User: The target is a Nif11-like leader peptide family natural product, possibly just one domain of it: MTTQENARKFLQRLADDDAYRAQVEKDPVGCLAEYGFKLDKAKAPARVKLPSSEEIKANIDQLSERISSTSGIYVFMV

The starting design is an 83-residue minibinder: GLSEFFADSPAFKLLLSLAEKYGIEEIDEDTEFDITESQYDALQLLFFKMILNEDKYGKDSKEYKKLLKFLNSIIINYSKKNQ

Backbone model:
């Protein structure tokens, strides 16, 4: 089981479930931890604004690769 | 190229002005960015757009990567100080 498969599952749920989307926007660190991505709270945002569900679906492969290659901090290891 | 792809983005113009005001390499985890909540939201959506286009426009661009890292720092610092 690869981290990319877990990232894809996270993103698919994010795109398909508006309530979960809202939960992620308010607690990105906690939600990603549920999928095995341990973010350092000191280096992660406390809350986020997400693109549309359609945009997530259209780019799910690229987004999942980014999350998996950064160990769950899909942009914070730049 | 980069400026053409983002040319009509008010969020990208804001990012450049913040880079000039604060200095991309002068910030740390204590830096407080003087932006509004609406600007914060727009910068986060810009961040996703830049991530999605990094392979096309940023893979070999040091400036793109520096801007992306700077934008990431804005998002982290603002979200923590303005919960």
């Amino acid at each position: 089981m690869t981290t990319q498969e877990n990232a894809r599952k996270f993103l698919q749920r994010l795109a398909d479930d508006d309530a979960y989307r809202a939960q992620v926007e308010k607690d990105p660190v906690g939600c990603l931890a549920e999928y095995g991505f341990k973010l350092d709270k000191a280096k992660a945002p406390a809350r986020v604004k997400l693109p549309s569900s359609e945009e997530i679906k259209a780019n799910i492969d690229q987004l999942s690769e980014r999350i998996s290659s950064t160990s769950g901090i899909y942009v914070f290891m730049v | 190229g980069l400026s053409e792809f983002f040319a009509d983005s008010p969020a990208f113009k804001l990012l450049l002005s913040l880079a000039e005001k604060y200095g991309i390499e002068e910030i740390d985890e204590d830096t407080e960015f003087d932006i509004t909540e609406s600007q914060y939201d727009a910068l986060q959506l810009l961040f996703f757009k830049m991530i999605l286009n990094e392979d096309k426009y940023g893979k070999d661009s040091k400036e793109y990567k520096k801007l992306l890292k700077f934008l990431n720092s804005i998002i982290i610092n603002y979200s923590k100080k303005n919960q």

How does it sit?

Advisor: The binder's helices 3 and 4 lie along the target's K41 to P51 loop, and helix 3 also reaches the helical target residues N59, Q62, L63 and R66. Every structure and binding effect here, however believable, is computed rather than measured.

User: The first trial is D41I. What happens to this binder aspartate, which rests against target K49?

Advisor: The mutation underperforms badly in silico, leaving no reliable pose. A branched hydrocarbon is probably a poor substitute for an acid beside a lysine.

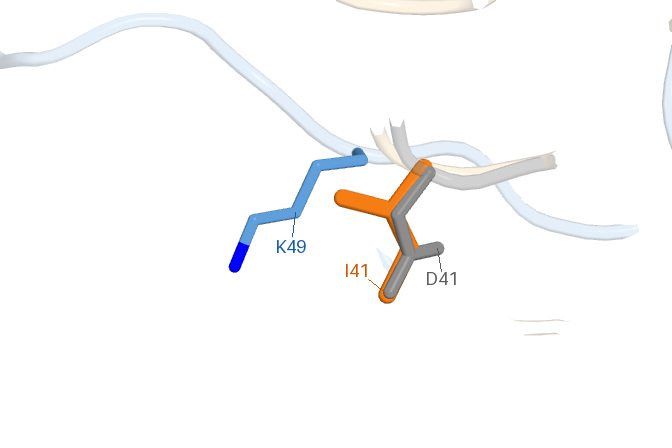
D41I beside target K49, with the old side chain gray, the new one orange and the target blue. Only one of the repeated predictions is pictured each time, with dashes for its possible hydrogen bonds; the text follows the consensus of the predictions, so the two can differ.

User: Binder F47 only grazes target Y74 and V75. What about F47L?

Advisor: It ties in silico, so the starting design remains the working design. Leucine leans on target M77, apparently an even trade.

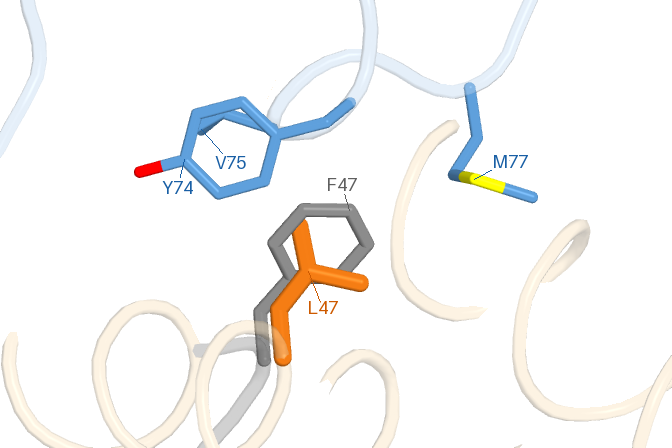
F47L with target Y74, V75 and M77.

User: And F47M, at the same lightly touching position?

Advisor: That underperforms in silico. Methionine meets target Y74, while binder K80 loses its hydrogen bond to the target's A42 backbone. That distant loss may contribute, but its cause is unclear.

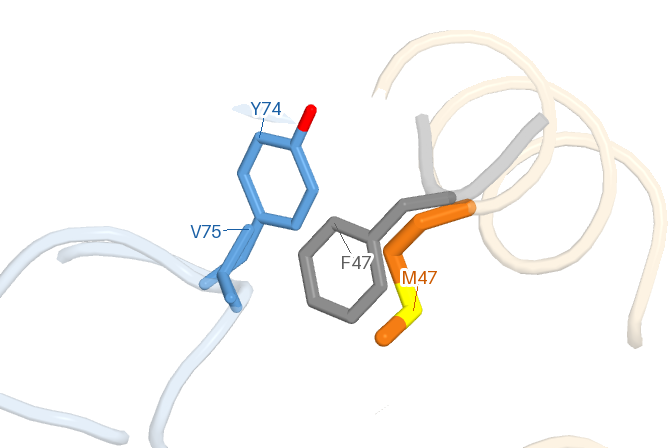
F47M with target Y74 and V75.

User: In helix 4, binder I76 lies against target K43, A44 and P45. How does I76V fare?

Advisor: It outperforms the start in silico and becomes the working design. Valine keeps all three contacts, and binder F47 gains one with target M77. Having one less carbon may let the helix settle more snugly against the loop.

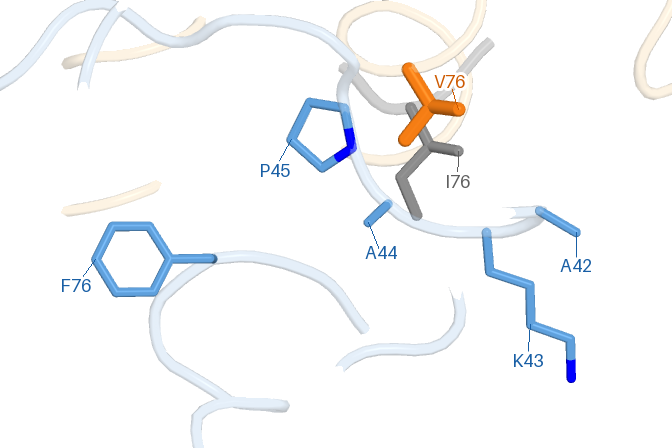
I76V with target A42 to P45 and F76.

User: Binder F48 nestles among target L50, P51, V75 and F76. What does F48W do?

Advisor: Tryptophan underperforms in silico. It hydrogen-bonds to the target's K49 backbone and reaches L63, but gives up V75. Binder L45, F47 and L52 each lose a contact too, suggesting that the larger ring crowds this hydrophobic patch.

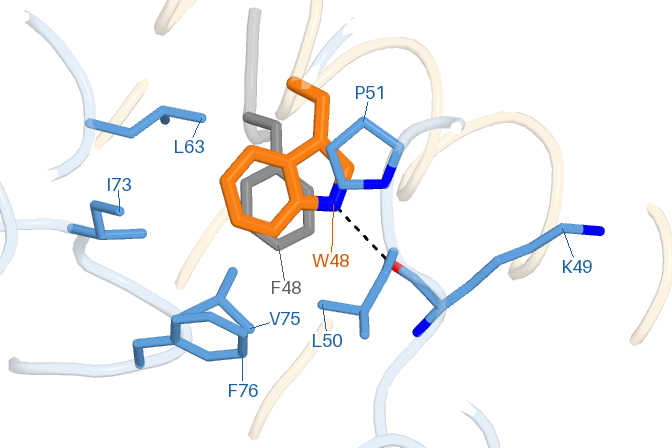
F48W amid target residues including K49, L50, P51, L63, V75 and F76.

User: What about E54K, where the binder's glutamate forms a salt bridge with target R66?

Advisor: In silico, it underperforms by a wide margin. Lysine still touches R66, but now two positive charges sit together, so repulsion likely replaces attraction. Binder L45 also loses contact with target K49.

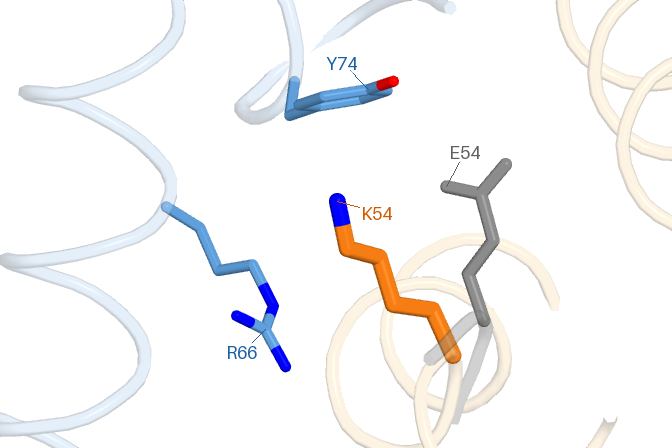
E54K with target R66 and Y74.

User: Binder N82, in the tail, hydrogen-bonds through its backbone to target R47. How does N82H compare?

Advisor: It heavily underperforms in silico, although that bond survives. Binder F47 loses target F76 and M77, and binder N72 loses its hydrogen bond to the target's V78 backbone. The local contacts don't explain these changes.

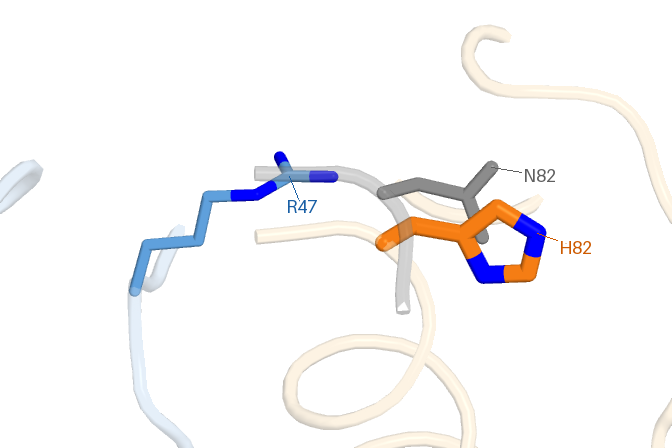
N82H beside target R47.

User: Binder S79 touches target P45, A46 and R47, and hydrogen-bonds to the A46 backbone. What comes of S79W?

Advisor: The variant underperforms sharply in silico. The pose moves, placing tryptophan against target K43, A44 and P45. Binder Q83 gains backbone hydrogen bonds, but those from position 79 to target A46 and from binder Y40 to target R47 disappear. The ring probably cannot fit where serine does.

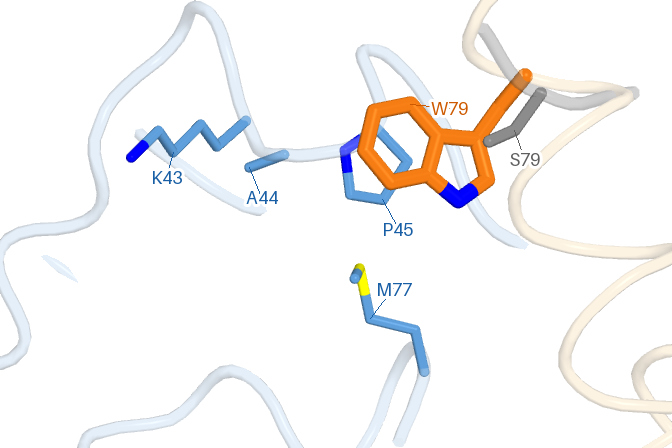
S79W with target K43, A44, P45 and M77.

User: Binder Y78 just brushes target R47. What about Y78M?

Advisor: Methionine underperforms greatly in silico and makes no lasting target contact. Binder D41 gains a salt bridge with target K49, but binder E37 and Y40 both lose their bonds to target R47. Tyrosine may help hold those partners in place.

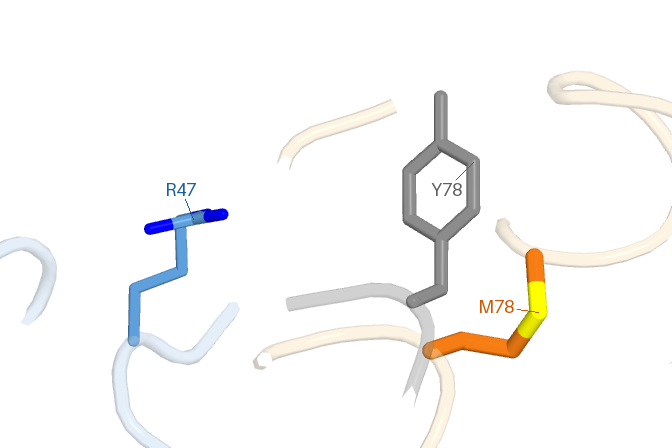
Y78M near target R47.

User: Back at binder D41, against target K49, what does D41N give?

Advisor: It underperforms the working design by a long way in silico. Asparagine has a similar shape and still touches K49. Since it and isoleucine are both neutral, the negative charge is probably what matters.

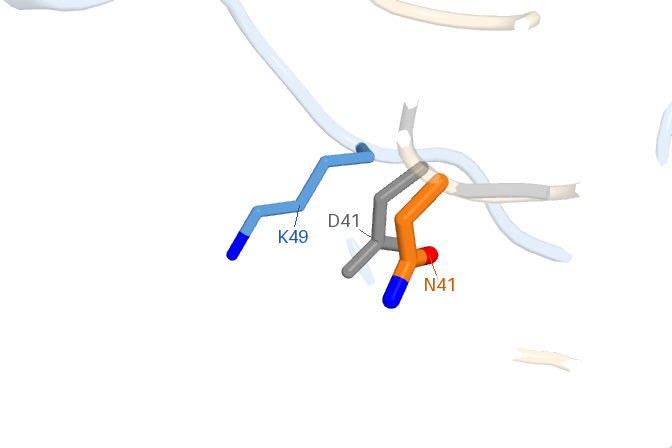
D41N beside target K49.

User: How about Y78Q, replacing that binder tyrosine at the edge of target R47?

Advisor: The result in silico is a large underperformance. Glutamine still skims R47, but binder Y40 again loses its hydrogen bond there, and binder L45 loses target K49 and P51. Both replacements suggest that the tyrosine supports the interface indirectly.

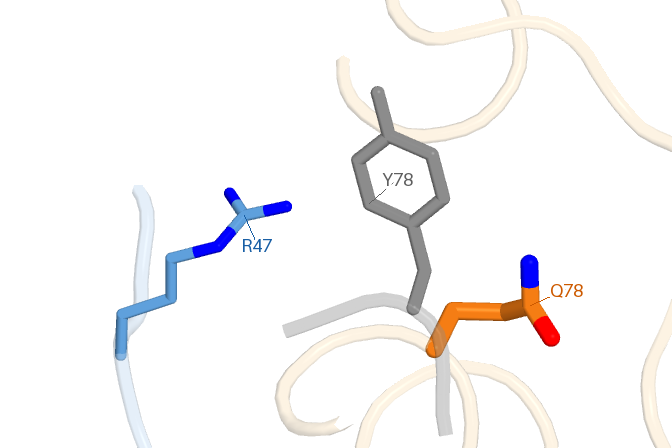
Y78Q near target R47.

User: Binder E37 makes a salt bridge with target R47. What happens with E37W?

Advisor: It underperforms severely in silico. Tryptophan finds no stable contact and the binder repositions, with its S79 and K80 losing contacts along the target loop. The salt bridge may anchor the pose.

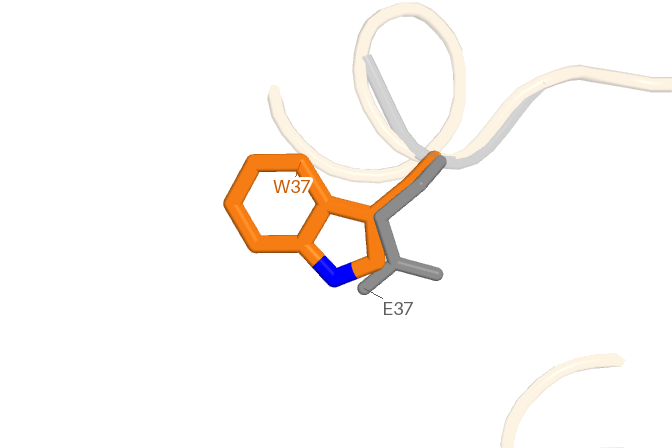
Close-up of E37W, with no target residue near enough to be drawn.

User: And E37R, in place of the same salt bridge?

Advisor: Arginine also underperforms drastically in silico, and no dependable pose emerges. It would presumably repel target R47.

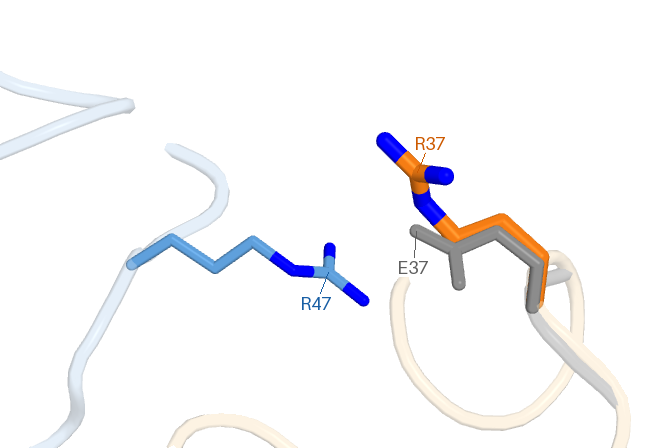
E37R with target R47.

User: What if that acidic partner of target R47 becomes an amide, with E37Q?

Advisor: In silico, this too underperforms by far, with an uncertain pose. Glutamine keeps roughly the size of glutamate, which points to charge as the requirement.

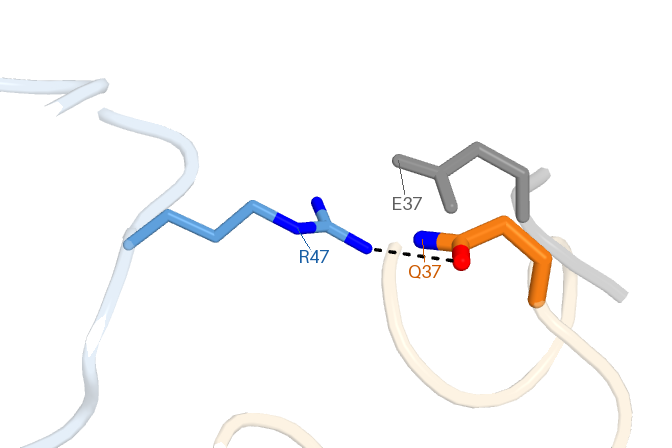
E37Q with target R47.

User: Binder V76 sits on target K43, A44 and P45. How does V76F do?

Advisor: Phenylalanine markedly underperforms in silico. It keeps only K43, while binder Y40 and K80 lose hydrogen bonds to the target's R47 and K41 backbones. With valine ahead of isoleucine and this ring far behind, space appears limited.

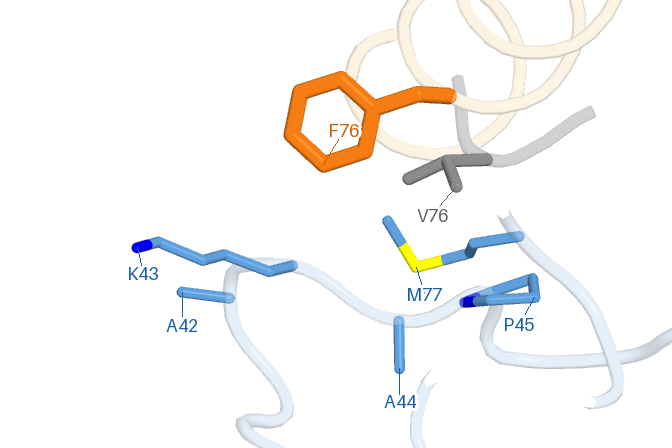
V76F with target A42 to P45 and M77.

User: Binder Q44 lies along target V48 and K49. What about Q44N?

Advisor: Asparagine outperforms glutamine in silico, so Q44N joins I76V in the working design. It keeps both contacts and adds a hydrogen bond to the target's K49 backbone. Binder L45 gains target L50, though binder S79 loses target P45. The shorter side chain probably positions its amide better.

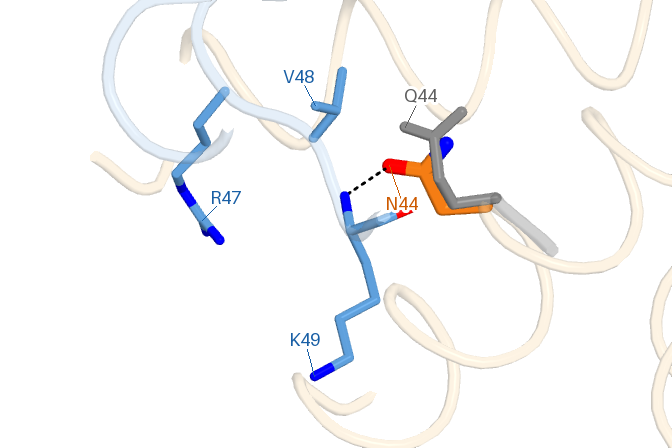
Q44N with target R47, V48 and K49.

User: Binder F47 now rests on target F76, M77 and V78. What does F47R do?

Advisor: It is about level in silico, and phenylalanine stays. Arginine hydrogen-bonds to the backbones of target Y74, V75 and M77. Those gains may be offset by losses, including binder F48 against target F76 and binder D55's salt bridge with target R66.

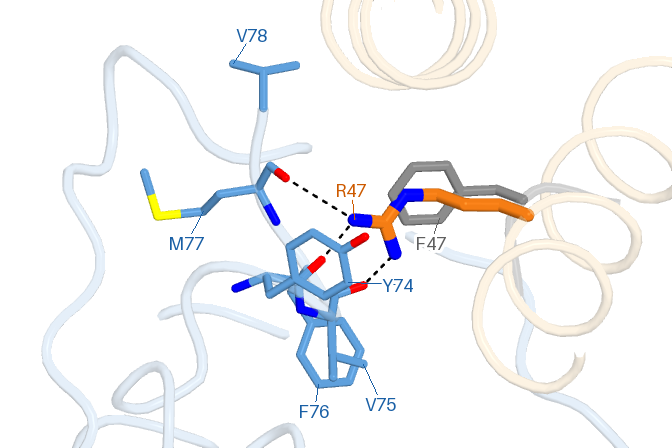
F47R with target Y74 to V78.

User: Which design is best overall?

Advisor: The one carrying I76V and Q44N, which far outperforms the start in silico and has a confidently predicted interface: GLSEFFADSPAFKLLLSLAEKYGIEEIDEDTEFDITESQYDALNLLFFKMILNEDKYGKDSKEYKKLLKFLNSIIVNYSKKNQ

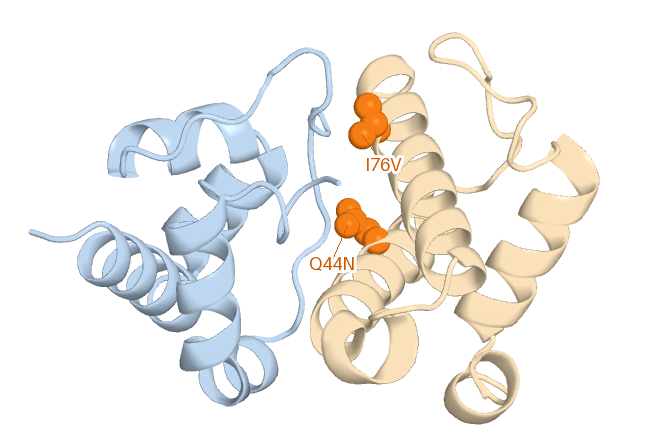
The final complex, with the target pale blue, the binder pale orange and the mutated side chains as orange spheres.

User: What does this target want from a binder?

Advisor: The predictions favor acids facing its basic residues: binder E37, D41 and E54 opposite target R47, K49 and R66. They also favor compact side chains along the target loop, with binder N44 and S79 bonding to its backbone and binder V76 fitting against target K43 to P45.

Binder F48 suits the hydrophobic patch around target L50 and P51. Binder Y78 and N82 seem worth keeping despite their sparse contacts, while position 47 accepts leucine or arginine better than methionine. The predictions argue against neutralizing or reversing those three acids, and against larger rings at binder positions 48, 76 and 79.